Student: The target is an AraC-type arabinose-binding/dimerisation domain-containing protein from Acidobacteriota.

Target sequence: MQFNLAHEVEQLRTEEPWQTSGRNAKTIVKYPDFRIVLTVLKANMRIQEHRTVGRISVQIIVGHVRLHVGGETFDLPQDRLLALDAALPHDVEALEDSAFLLTIAFPATH

Starting minibinder: MSEEEELEELRYEAEMLVYEALYKGLNEKIYRESERLLRIIKRKDEELFRYAYEEFKKFGMLRPGFQ

Co-folded model of the target and the binder:
């Protein structure tokens, strides 16, 4: 599978959620244990604290995203990648119009 | 697909719907899919239902009067 991320980012910024809510996302890779999600946020958008059951990485394609994780602040400009262990609560703030890849690895069934 | 694998996929589907609500915004599609998914989960596993219900409620994904 191969994707043109610049094209996908441009497409997401033409859709209604970008226009009405200042954000948009799509799952570009989906397996039972693995996801890649492309997300775009307008400058000043804030996403309230949440967590995932899986391990994640956040890779910044363009812009600048700030994450607050357990009292720590991570400033992620373009090309920065942050990996978080599963279930760590975090909130997200876009300091500029931004796009990032979220990769999710779900835990194996026990 | 085993029952464990099915429940695991339902859990991941619920989490991805939360992500969609947070990163695309709330809309009629989200409300309908949240209610549909909760009904499916309720028939399968009580513990997973309680988890998904509380998450969907926390993020405003359930319409007033959902039963």
């Amino acid at each position: 599978m191969q994707f043109n991320l610049a094209h996908e980012v441009e497409q997401l910024r033409t859709e209604e959620p970008w226009q009405t809510s200042g954000r948009n996302a799509k799952t570009i890779v989906k397996y039972p244990d693995f996801r890649i999600v492309l997300t775009v946020l307008k400058a000043n958008m804030r996403i309230q604290e949440h967590r995932t059951v899986g391990r994640i990485s956040v890779q910044i394609i363009v812009g600048h995203v700030r994450l607050h994780v357990g009292g720590e602040t991570f400033d992620l400009p373009q090309d920065r990648l942050l990996a978080l262990d599963a279930a760590l609560p975090h909130d997200v703030e876009a300091l500029e119009d931004s796009a990032f890849l979220l990769t999710i690895a779900f835990p194996a069934t026990h | 697909m085993s029952e464990e694998e099915e429940l695991e996929e339902l859990r991941y589907e619920a989490e991805m719907l939360v992500y969609e609500a947070l990163y695309k915004g709330l809309n009629e599609k989200i409300y309908r899919e949240s209610e549909r998914l909760l009904r499916i989960i309720k028939r399968k596993d009580e513990e997973l239902f309680r988890y998904a219900y509380e998450e969907f409620k926390k993020f405003g994904m359930l319409r007033p009067g959902f039963q």

Tutor: All structures and binding effects here are computed predictions, not measurements.

Student: In the binder's first helix, Tyr19 touches target Val37 and Leu102 and hydrogen-bonds to Thr39, while binder Leu22 rests against target Ile47, Gln48 and His50. How do Y19A and L22F change affinity?

Tutor: They probably lower it greatly. No reliable bound arrangement emerges, so contacts cannot explain the loss.

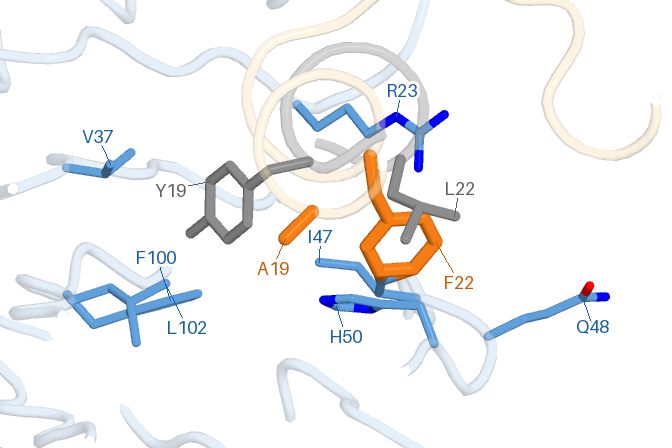
Y19A and L22F near target Val37, Ile47, His50 and Leu102, with old side chains gray, new ones orange and target residues blue. Here and below, any dashes link polar atoms that lie close in one sampled model; some don't hold up in repeat predictions, and the text doesn't count them.

Student: In that helix, Tyr12 touches target Val53, Phe106 and Pro107, hydrogen-bonding to the proline's backbone; binder Glu20 has no steady partner. Do Y12I and E20M disrupt association?

Tutor: No, predicted association improves, making this the baseline. Ile12 meets target Phe106, and Met20 reaches target Ala25 and Lys26. Added nonpolar contact may help, though neither replacement can be credited alone.

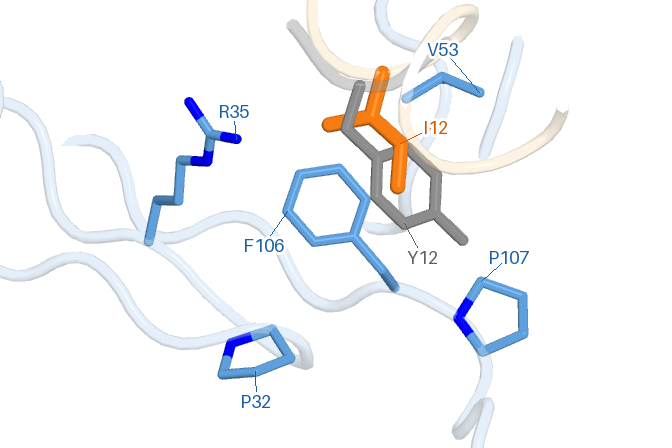
Y12I near target Val53, Phe106 and Pro107.

Student: Is binding worse or better with L22S, replacing the leucine against target Ile47, Gln48 and His50?

Tutor: Much worse, as modelled. Ser22 keeps the backbone hydrogen bond to target Arg23 but loses the packing, probably being too small and polar to cover that patch.

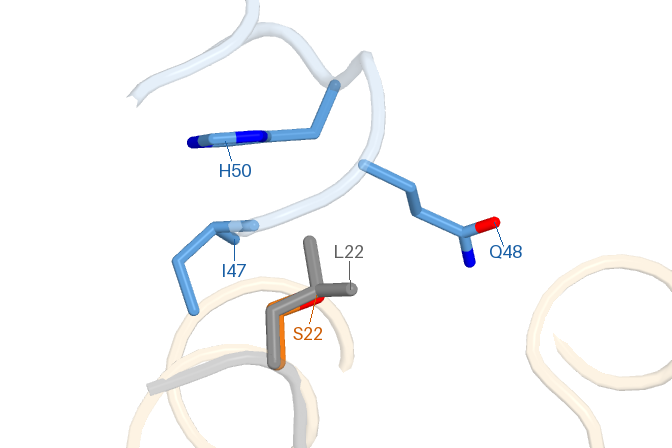
L22S beside target Ile47, Gln48 and His50.

Student: Glu8, early in the binder's first helix, only grazes target Val53. How does E8R change affinity?

Tutor: It probably raises it, and becomes the baseline. Arg8 touches target Thr109 and hydrogen-bonds to the backbones of Pro32 and Pro107. Arginine can donate bonds to carbonyls where glutamate cannot, which likely explains the gain.

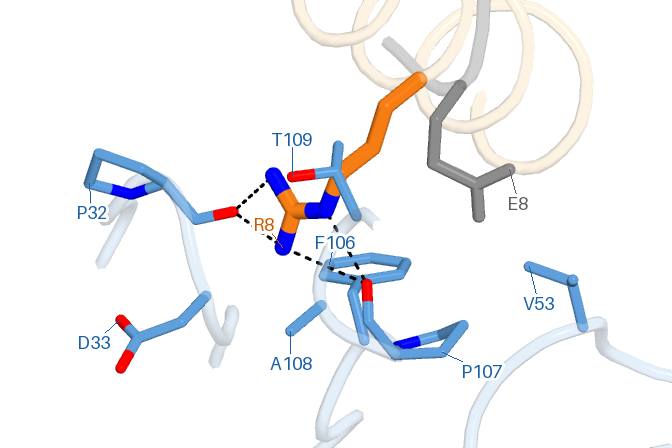
E8R near target Pro32, Pro107 and Thr109.

Student: Binder Glu15 touches target Val53, and Tyr19 contacts target Val37, Thr39 and Leu102. Do E15S and Y19I disrupt association?

Tutor: No, they are predicted to promote it, and both join the baseline. Ser15 hydrogen-bonds to target Val53's backbone, and Ile19 meets target Thr52 and Leu102. Binder Lys24 gains a hydrogen bond to target Asn24 as binder Tyr23 loses one. The shorter side chains may fit better together.

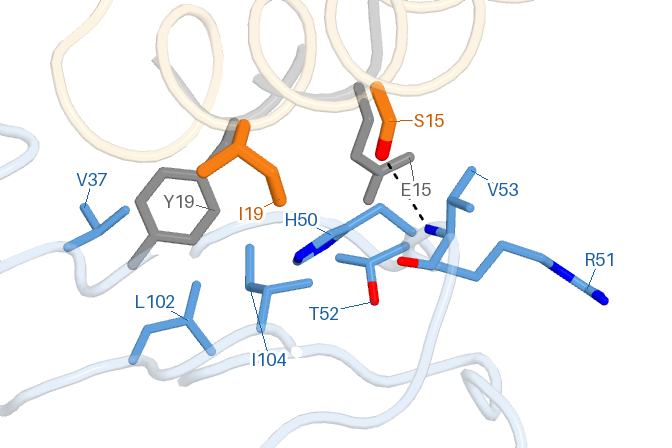
E15S and Y19I near target Thr52, Val53 and Leu102.

Student: Glu13, midway along the same binder helix, forms a salt bridge with target Arg35. Is binding worse or better with E13K?

Tutor: Predicted binding is far worse. The binder sits differently, and Lys13 finds no steady partner. Attraction to Arg35 has probably become repulsion.

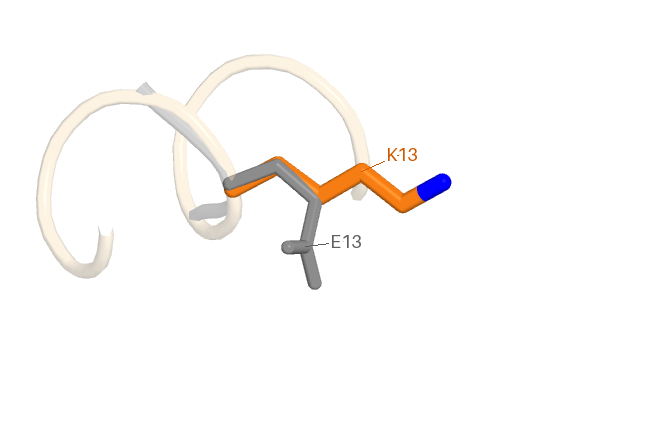
E13K, with the old binder laid onto the new pose.

Student: Binder Ser15 hydrogen-bonds to target Val53, and Lys24 to target Asn24 and Ala25. How do S15N and K24R change affinity?

Tutor: They probably lower it sharply. Asn15 touches Val53 without the bond, and Arg24 bonds only to Asn24. The binder's Glu13 bridge and Ile19 packing also vanish, suggesting a poorly seated helix.

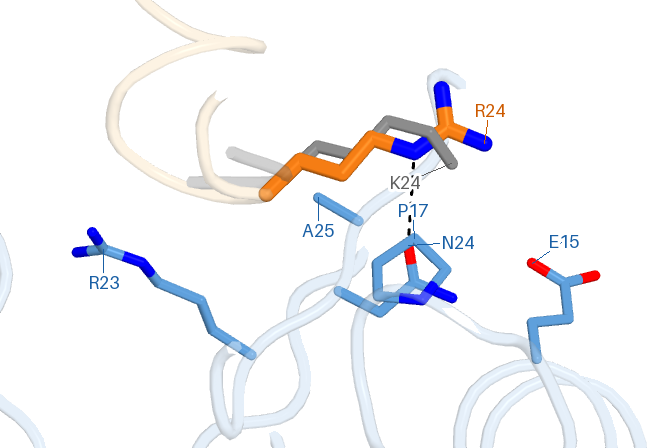
K24R near target Glu15, Asn24 and Ala25.

Student: Does K24D, replacing the lysine bonded to target Asn24 and Ala25, disrupt association?

Tutor: Yes, severely in the prediction. Asp24 keeps the bond to Ala25's backbone but loses Asn24, while binder Arg8 and Ile19 lose target Pro32 and Leu102, respectively. A short, negative side chain may be unwelcome near target Glu15.

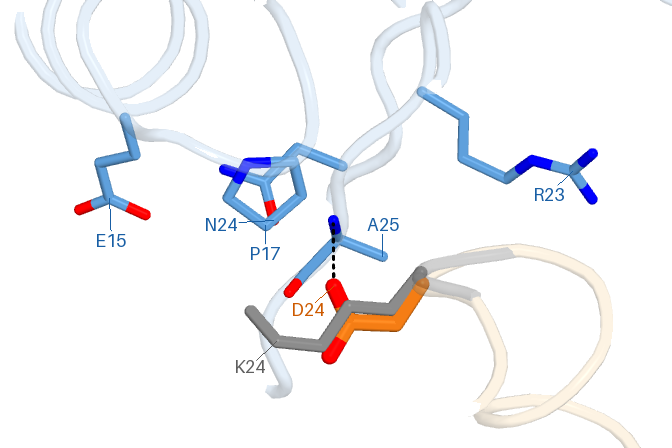
K24D near target Glu15, Asn24 and Ala25.

Student: Binder Arg8 bonds to target Pro32 and Pro107, and Met16 lies against target Arg35, Ile104 and Phe106. Is binding worse or better with R8F and M16I?

Tutor: It is expected to be worse. Phe8 touches target Val53, Pro107 and Thr109 but cannot supply arginine's hydrogen bonds, and the shorter, branched Ile16 misses Ile104. Either loss could matter.

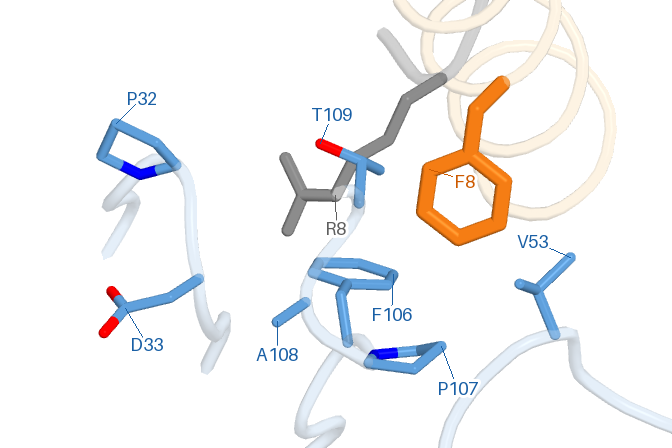
R8F near target Pro32, Val53, Pro107 and Thr109.

Student: How does E13W, replacing target Arg35's salt-bridge partner, change affinity?

Tutor: It probably falls steeply. There is no dependable complex to inspect, but bulky, neutral tryptophan cannot preserve the charge pair, a plausible cause.

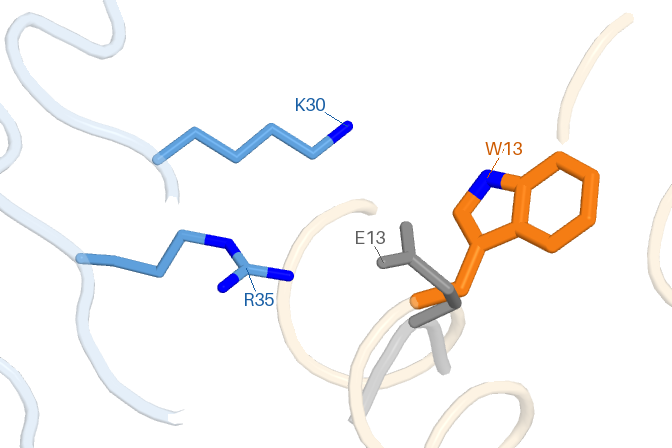
E13W with target Lys30 and Arg35.

Student: Binder Ile19 touches target Thr52 and Leu102, and Lys24 bonds to target Asn24 and Ala25. Do I19T and K24R disrupt association?

Tutor: No, modelled association is about the same, so the baseline stays. Thr19 only brushes its partners, while Arg24 keeps both bonds and adds a salt bridge to target Glu15. The effects could cancel, or both be small.

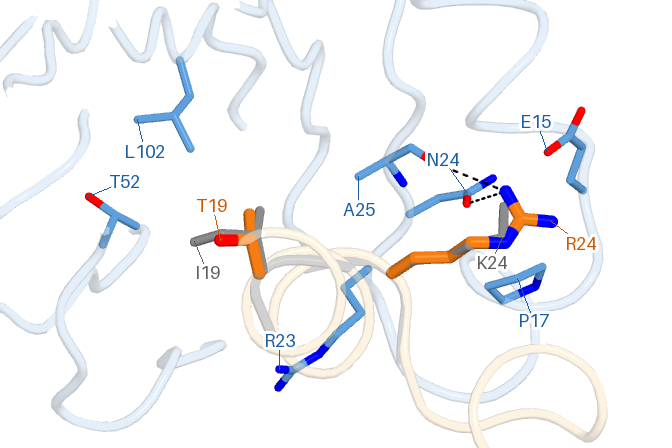
I19T and K24R with target Glu15, Asn24, Thr52 and Leu102.

Student: Is binding worse or better with K24R alone, at that same contact with target Asn24 and Ala25?

Tutor: Neither; predicted binding barely moves, and Lys24 stays. Arg24 again keeps both bonds and reaches target Glu15, without evident benefit. This suggests that I19T is tolerated and that S15N drives the earlier loss when paired with K24R.

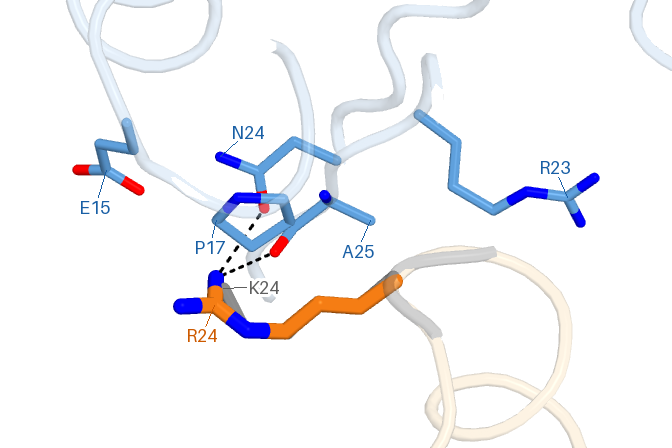
K24R beside target Glu15, Asn24 and Ala25.

Student: Binder Ile12 touches target Phe106, and Lys24 holds target Asn24 and Ala25. How do I12L and K24Y change affinity?

Tutor: They probably lower it greatly. Leu12 adds target Val53, and Tyr24 lies against target Ala25 and Lys26, hydrogen-bonding to Thr27. However, the binder loses its Glu13 bridge and links to target Pro32 and Leu102, which may outweigh the additions.

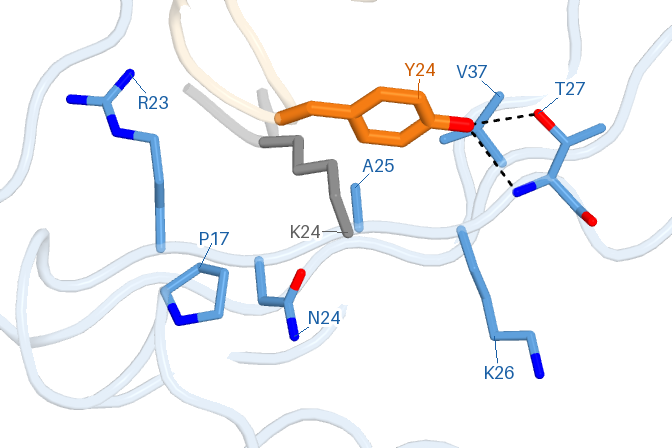
K24Y near target Ala25, Lys26 and Thr27.

Student: Binder Leu26, in a loop, has no steady target contact; Phe59, in the third helix, touches target Gln48 and His50. Do L26P and F59Y disrupt association?

Tutor: Yes, computed association weakens. Tyr59 keeps Gln48 and bonds to target Glu49's backbone but leaves His50. The binder's Ser15 bond and Ile19 packing disappear too. Either proline's rigidity or the added hydroxyl might shift the fit.

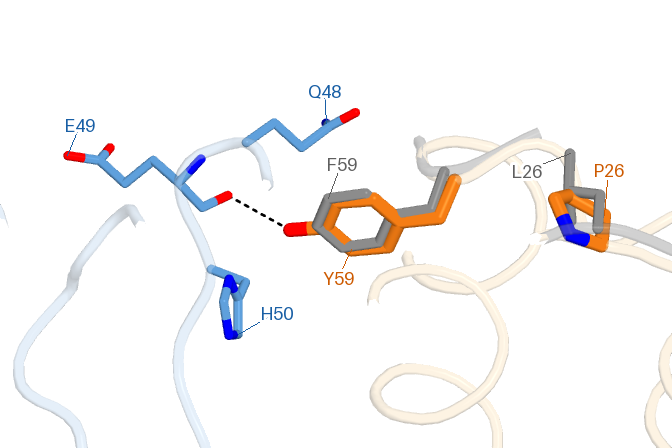
L26P and F59Y with target Gln48, Glu49 and His50.

Student: Binder Ser15 bonds to target Val53, while Tyr23 sits among target Thr39, Ile47, Phe100 and Leu102 and hydrogen-bonds to His50. Is binding worse or better with S15H and Y23F?

Tutor: Worse, by prediction. His15 touches target Thr52 and Val53; Phe23 keeps most ring contacts and gains a backbone bond to target Asn24. Both original hydrogen bonds and the binder's Glu13 bridge are lost, so either hydroxyl may matter.

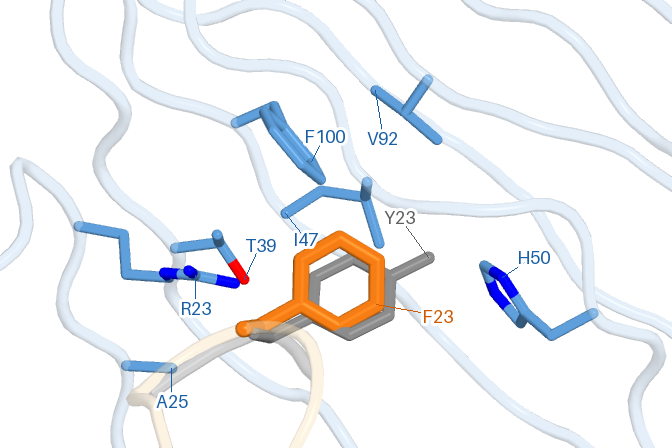
Y23F among target Thr39, Ile47, His50 and Phe100.

Student: Binder Glu13 pairs with target Arg35, and Ser15 with target Val53. How do E13R and S15A change affinity?

Tutor: They probably reduce it drastically. No trustworthy arrangement emerges to show why, although repulsion from Arg35 would fit the E13K variant.

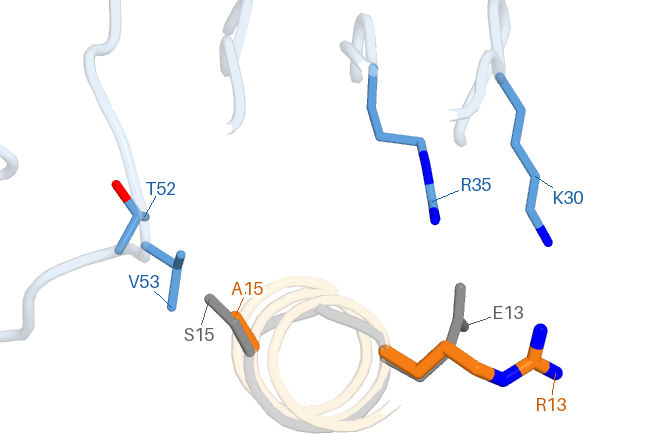
E13R and S15A laid onto the earlier design's pose, with target Arg35 and Val53.

Student: Which design comes out best overall?

Tutor: The baseline carrying E8R, Y12I, E15S, Y19I and E20M. It is predicted to bind far better than the start, with a confidently modelled interface.

Final sequence: MSEEEELRELRIEASMLVIMALYKGLNEKIYRESERLLRIIKRKDEELFRYAYEEFKKFGMLRPGFQ

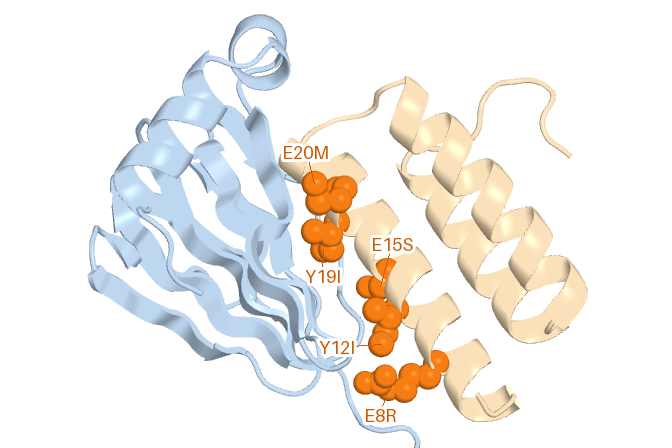
The final complex, with the target pale blue, the binder pale orange and changed side chains as orange spheres.

Student: What does this target want from a binder?

Tutor: The predictions favor a helix combining polar anchors with nonpolar packing. The anchors are an acid at position 13 for target Arg35, arginine at 8 for the target backbone at Pro32 and Pro107, probably serine at 15 for target Val53, and lysine or arginine at 24 for target Asn24 and Ala25.

For packing, they favor leucine at 22 against target Ile47, Gln48 and His50. Paired replacements give less direct support to binder Ile12, Met16, Met20, Tyr23 and Phe59, while position 19 accepts isoleucine or, alongside Arg24, threonine.

They disfavor positive or bulky neutral residues at 13, serine at 22, aspartate at 24, probably asparagine at 15, and new contacts that come at the expense of existing anchors.